The target is the plasmid stabilization protein ParE from Pseudomonadota.

Target sequence: MVKPWRLTPLAEGNLADIAVWTVDGFGQAQAIHYRDALIARINALAAGVLPHPRPCSVLMQPRSSISRLTYFREGGHYIIMRETDELLEIIGFLHESSNLPDLLEALS

Starting minibinder sequence: MSLDEMLVIKSFLGAIVEASGDPELKELFAELKKELKAAQKEGDEEAFKAVEKAIKKFRKELRKKNQ

Folding the sequences together gives this model.
């Protein structure tokens, strides 16, 4: 059974920003391939296919394990998510150069 | 913005609509698809500006939702 997934409003905005980013840096075919890669990755994560996402706590200070967020890097972005038995929620798409610990602390 | 770039942006916004189920985004995306189809057919500056305006409306709604 494939777990359903959804984007948060923050993730929706991040994905729209990625669209602008790709047109600045890629040709049409490469940009579409990247969009497909992001969606395919989310589908694989929702299906529980290896490789699995890692806990965001490995990116944060040792005492930040309260956060139930996980991450997976696909291309130039970190996919940030929260998973329950019933739903995979995509919290955001953060650029690889972001100050990830600071942004993740704010989300947790 | 070129027609190719508009098509890339449309493909990403389509993924957002499909994942969201938000009726406002769905309606704004339908408007974008209509304007993009017209721009593909007509190819003039006014048609391209209509597509850019539709993209801006969609992104403005996303910013509102994130407030």
């Amino acid at each position: 059974m494939v777990k359903p997934w959804r984007l948060t409003p923050l993730a929706e905005g991040n994905l729209a920003d990625i669209a602008v980013w790709t047109v600045d840096g890629f040709g049409q075919a490469q940009a579409i391939h990247y969009r497909d890669a992001l969606i395919a990755r989310i589908n694989a994560l929702a299906a529980g296919v290896l490789p699995h996402p890692r806990p965001c706590s490995v990116l944060m200070q040792p005492r930040s394990s309260i956060s139930r967020l996980t991450y997976f890097r696909e291309g130039g972005h970190y996919i940030i998510m929260r998973e329950t038995d019933e739903l995979l929620e995509i919290i955001g798409f953060l650029h690889e150069s972001s100050n990830l610990p600071d942004l993740l602390e704010a989300l947790s | 913005m070129s027609l190719d770039e508009m098509l890339v942006i449309k493909s990403f916004l389509g993924a957002i609509v499909e994942a969201s189920g938000d009726p406002e985004l769905k309606e704004l995306f339908a408007e974008l698809k209509k304007e993009l189809k017209a721009a593909q057919k007509e190819g003039d500056e006014e048609a391209f500006k209509a597509v850019e305006k539709a993209i801006k409306k969609f992104r403005k709604e996303l910013r509102k939702k994130n407030q």

Every structure and change in binding described here is a computed prediction, not a measurement.

## Round 1: F12T

What does F12T do to the strength of the complex? It is predicted to weaken it greatly. Phe12, on the binder's first helix, lies against the target's Leu15, Ile18, Ala19, Thr22 and Arg35. The smaller threonine hydrogen-bonds to Arg35 but gives up Ile18 and Thr22, and binder Lys65 loses its salt bridge to target Glu12. The starting design remains the template.

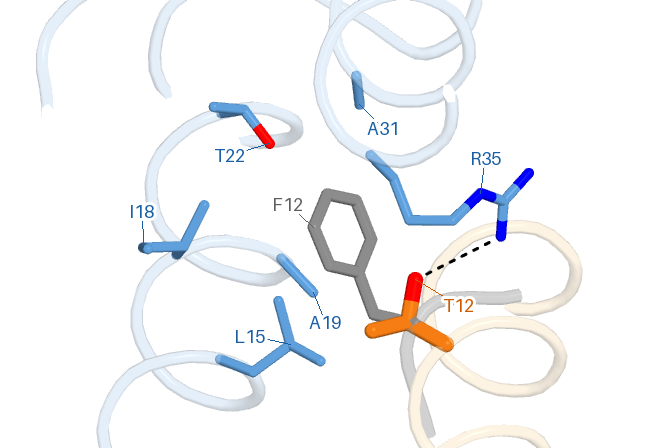
F12T, with the old side chain in gray, the new one in orange, and target residues including Leu15, Ala19 and Arg35 in blue. These views use one predicted model apiece and draw its polar contacts as dashes; the text goes by what most predictions agree on, which may be fewer bonds.

## Round 2: N66A

Is predicted binding better after N66A, or not? Better, yes. Asn66, on the binder's third helix, hydrogen-bonds to the backbone of target Leu10. Alanine gives that up and rests against target Pro9, which may suit a small nonpolar neighbor. N66A joins the template.

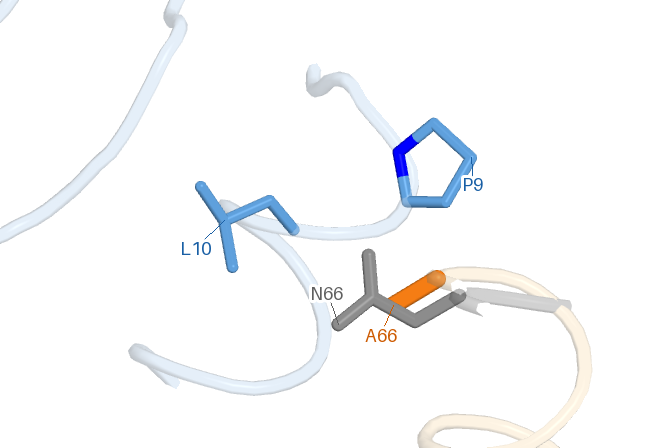
N66A beside the target's Pro9 and Leu10.

## Round 3: K37E and L62F

Do K37E and L62F improve binding, or are they a liability? They are a serious predicted liability, and both are dropped. Binder Leu62 touches target Glu12, while Lys37, on the binder's second helix, has no steady target partner. The variant cannot be placed reliably, so neither the bulkier ring nor the reversed charge can be singled out.

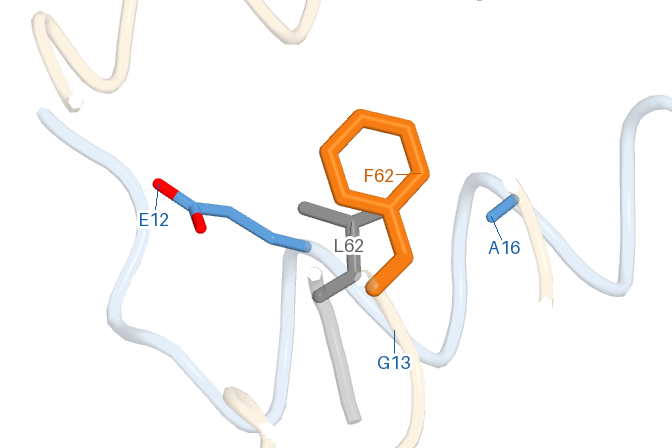
L62F with the target's Glu12, Gly13 and Ala16.

## Round 4: L13Q

Would L13Q strengthen the binder's grip? No, the modelled grip is much weaker. Binder Leu13 sits against target Ala16. With glutamine, the binder docks differently and the new side chain only grazes target Arg35. A nonpolar contact here may help seat the first helix, and Leu13 stays.

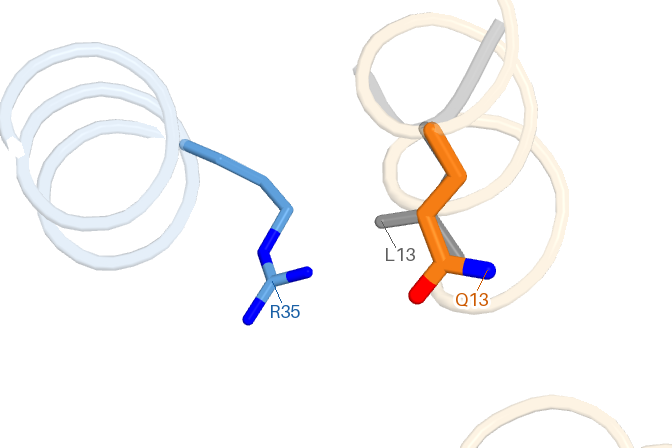
L13Q near target Arg35, with the old binder laid onto the new pose.

## Round 5: A66W

Does A66W make the binder stick better? No, predicted binding is far worse. Binder Ala66 touches target Pro9, whereas tryptophan lies against target Leu10. The large ring may fit poorly at this end of the helix, and the template keeps alanine.

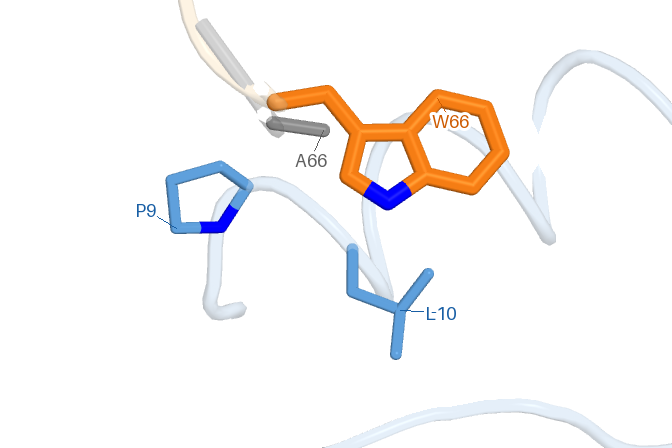
A66W beside the target's Pro9 and Leu10.

## Round 6: E5M and R59V

What do E5M and R59V do to the complex? They weaken it sharply in the prediction, so neither is kept. Binder Met5 touches target Val23 as glutamate does, but Val59 loses arginine's salt bridge to target Asp17 and its contact with target Val20. The lost charge pair is a plausible cause, though the mutations are not tested separately.

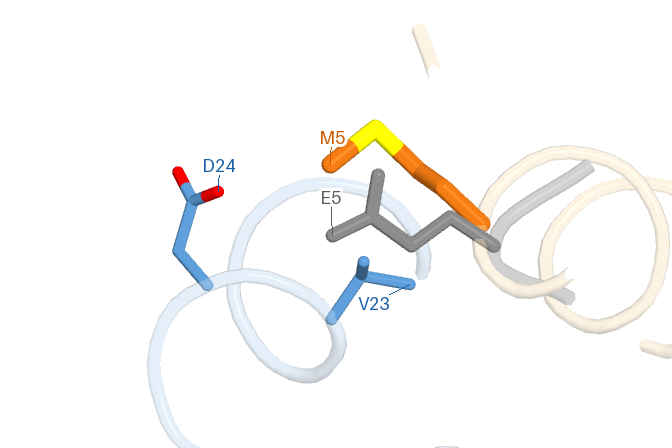
E5M with the target's Val23 and Asp24.

## Round 7: F12T

Is binding better after F12T on the current template, or not? It is predicted to be better, and F12T is carried forward. Threonine gives up phenylalanine's contact with target Ile18, keeps the target's Leu15, Ala19 and Arg35, and adds a hydrogen bond to Arg35. Binder Ile9 also reaches target Val20.

These gains also appear in round 1, whose template differs only at position 66. The contacts do not clearly explain the reversal, but it shows that a mutation's predicted effect can depend on its background.

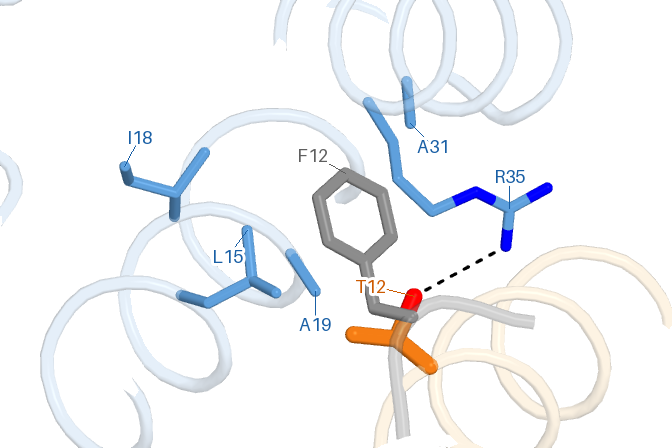
F12T among the target's Leu15, Ile18, Ala19, Ala31 and Arg35.

## Round 8: L62A

Does L62A improve binding, or is it a liability? It is computed to be a major liability. Binder Leu62 covers the target's Glu12 and Gly13, and with alanine no dependable docking emerges. A methyl group may be too short to reach that surface, so leucine stays.

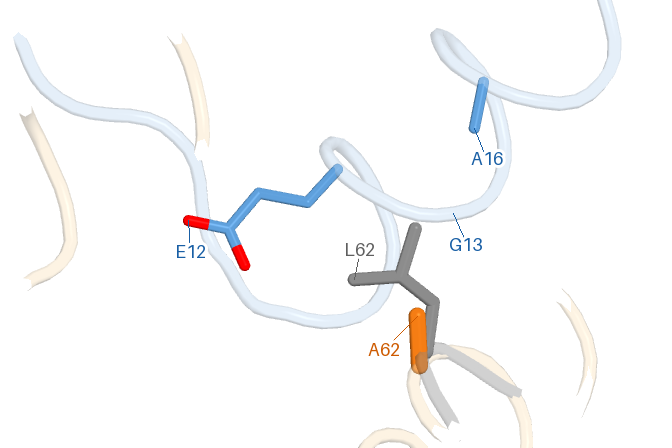
L62A near the target's Glu12, Gly13 and Ala16, with the variant laid onto the earlier design's pose.

## Round 9: I16V and L36V

Would I16V and L36V tighten the grip? No, they are expected to loosen it greatly, and both are dropped. Binder Val16 touches target Glu12 as isoleucine does, and binder position 36 has no steady target contact either way. Each side chain loses a carbon, but the contacts do not explain the result.

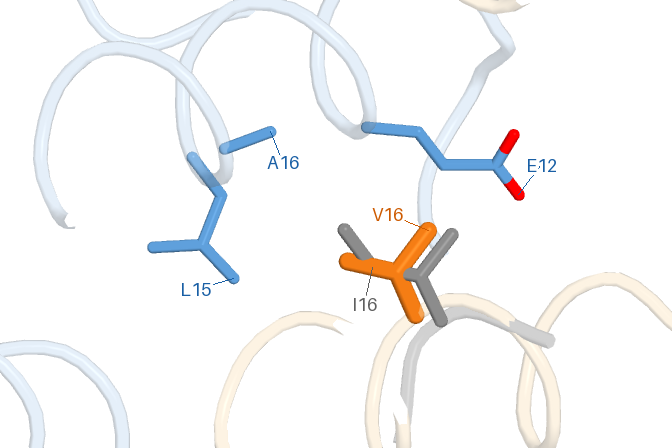
I16V with the target's Glu12, Leu15 and Ala16.

## Round 10: I16T

Does I16T help the binder stick? No, modelled binding is far worse. Binder Ile16 rests against target Glu12, while the threonine variant has no trustworthy placement. Threonine may be too small or too polar here, and the template keeps isoleucine.

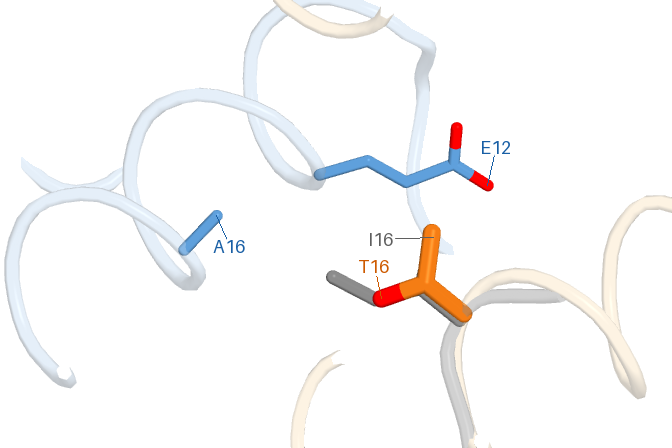
I16T near the target's Glu12 and Ala16, with the variant laid onto the earlier design's pose.

## Round 11: E5Q and R59F

What do E5Q and R59F do to the strength of the complex? Its predicted strength falls steeply, so neither is kept. Binder Gln5 still touches target Val23. Phe59 meets the target's Ala16 and Val20 but cannot replace arginine's salt bridge to Asp17. As in round 6, this suggests that the charge matters, although position 5 changes too.

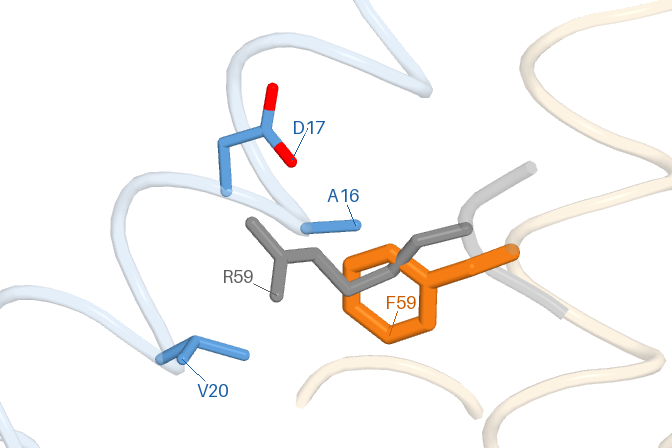
R59F with the target's Ala16, Asp17 and Val20.

## Round 12: E5D and L62T

Is predicted binding better after E5D and L62T, or not? Better, yes, and both enter the template. Binder Asp5, shorter than glutamate, keeps target Val23 and adds a hydrogen bond to target Gln28. Thr62 preserves leucine's contacts with the target's Glu12 and Gly13. Binder Ile16 also gains the target's Leu7 and Leu15, and binder Ala19 gains target Trp5. Neither mutation can take the credit alone.

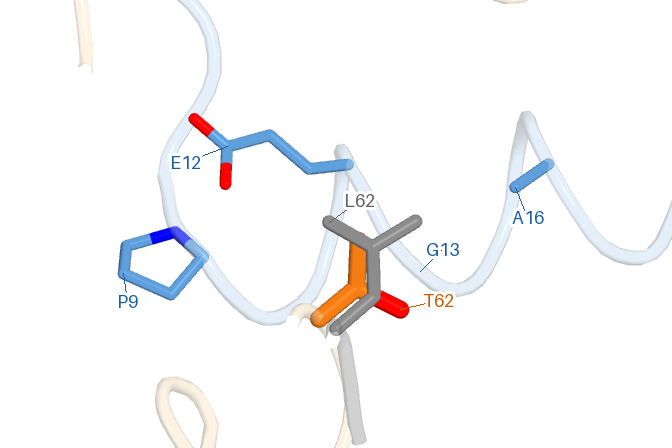
L62T with the target's Pro9, Glu12, Gly13 and Ala16.

## Round 13: T12I

Is T12I an improvement or a liability? It is a large predicted liability. Isoleucine trades target Leu15 for target Ala31 and, lacking a hydroxyl, loses the hydrogen bond to target Arg35. That bond may matter on this template, although it is not enough in round 1. Thr12 stays.

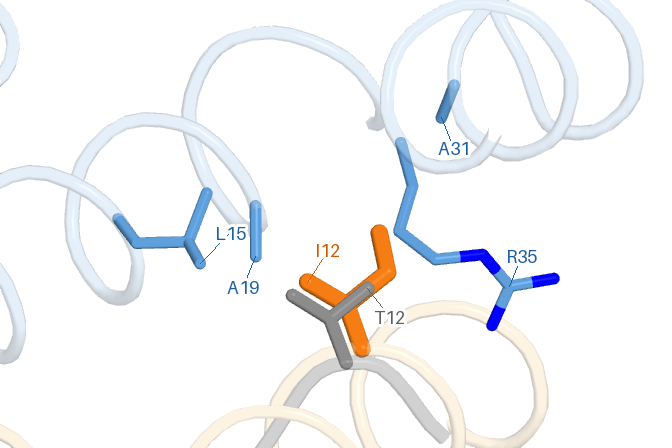
T12I among the target's Leu15, Ala19, Ala31 and Arg35.

## Round 14: D4Q and L25F

Would D4Q and L25F strengthen the grip? No, the computed grip is much weaker, and both are dropped. Binder positions 4 and 25 still touch the target's Gln28 and Glu12, respectively. A close approach of like charges, binder Asp22 and target Glu12, even disappears, so the contacts leave this loss unexplained.

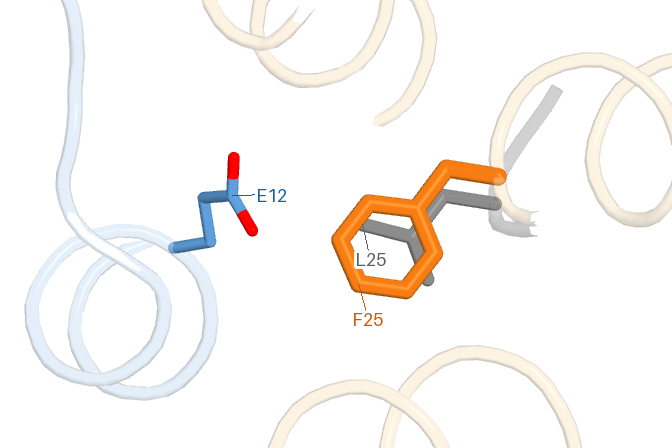
L25F beside target Glu12.

## Round 15: A66L

Does A66L make the binder stick better? No, predicted binding is worse. Binder Ala66 touches the target's Pro9 and Leu10, while leucine holds neither steadily. Together with the asparagine and tryptophan results, this suggests that a small side chain fits best. Alanine stays.

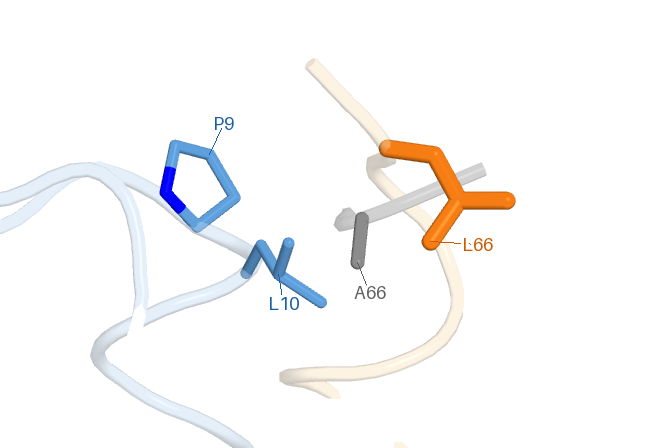
A66L with the target's Pro9 and Leu10.

## Round 16: I16F and A66E

What do I16F and A66E do to the complex? They are predicted to weaken it severely, and neither is kept. Binder Ile16 nestles among the target's Leu7, Glu12, Leu15 and Ala16, and binder Ala66 meets the target's Pro9 and Leu10. Either larger replacement could crowd its site, but the variant's placement is too uncertain to tell.

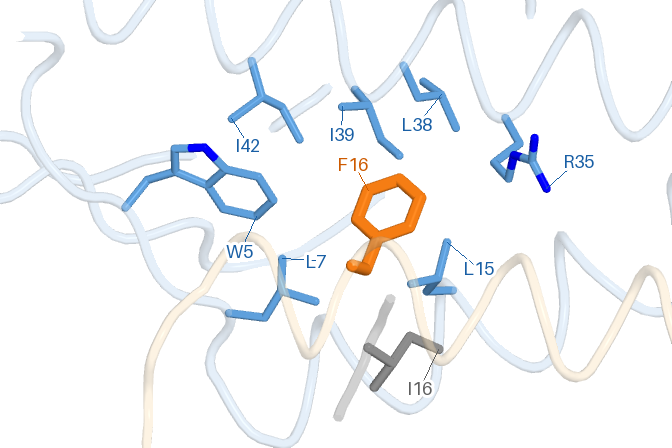
I16F with target residues including Trp5, Leu7, Leu15 and Ile39.

## Round 17: M1Y

Is binding better after M1Y, or not? No, it is predicted to be worse. Met1, at the binder's tip, has no steady target contact, whereas tyrosine touches and hydrogen-bonds to target Asp24. The added contact does not explain the decline, and Met1 stays.

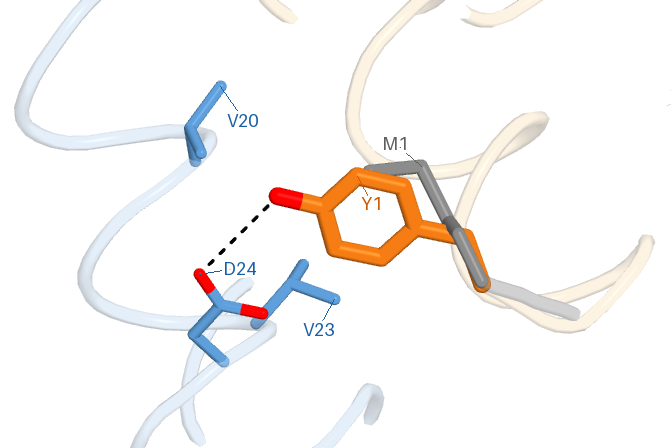
M1Y near the target's Val20, Val23 and Asp24.

## The resulting design

Which design comes out best? It is the round 12 template, carrying E5D, F12T, L62T and N66A. It is predicted to bind far better than the starting design, and its interface is modelled with confidence.

Final sequence: MSLDDMLVIKSTLGAIVEASGDPELKELFAELKKELKAAQKEGDEEAFKAVEKAIKKFRKETRKKAQ

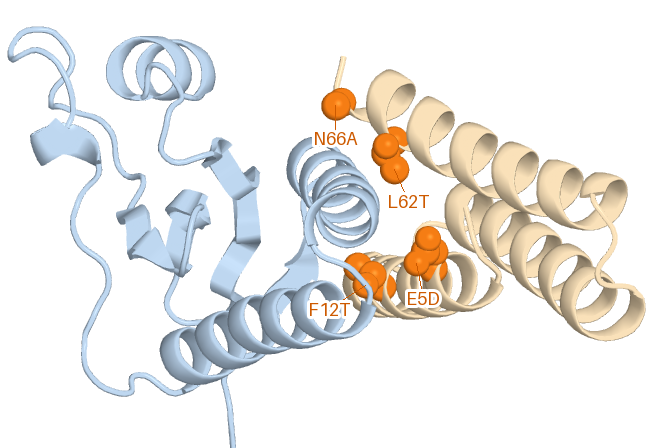
The whole final complex, with the target in pale blue, the binder in pale orange and the side chains that differ from the start as orange spheres.

## What does ParE want from a binder?

The predictions favor a first helix with a nonpolar face: Val8 and Ile9 against target Val23, Leu13 against target Ala16, Ile16 against the target's Leu7 and Leu15, and Ala19 against target Trp5. Short polar side chains supply hydrogen bonds, from binder Asp5 to target Gln28, Ser11 and Thr12 to target Arg35, and Ser20 to target Glu12. Threonine's advantage at position 12 appears only with binder Ala66 in place.

On the third helix, they favor positive charge opposite target Asp17, supplied by Arg59 and Arg63. They also favor a medium-sized leucine or threonine at position 62, over the target's Glu12 and Gly13, and a small alanine at 66, beside the target's Pro9 and Leu10.

They argue against polar replacements for binder Leu13 or Ile16, isoleucine at 12, alanine at 62, bulk at 66 and tyrosine at 1. Removing Arg59, or placing phenylalanine at 16, 25 or 62, also looks unfavorable, though that evidence comes only from paired mutations.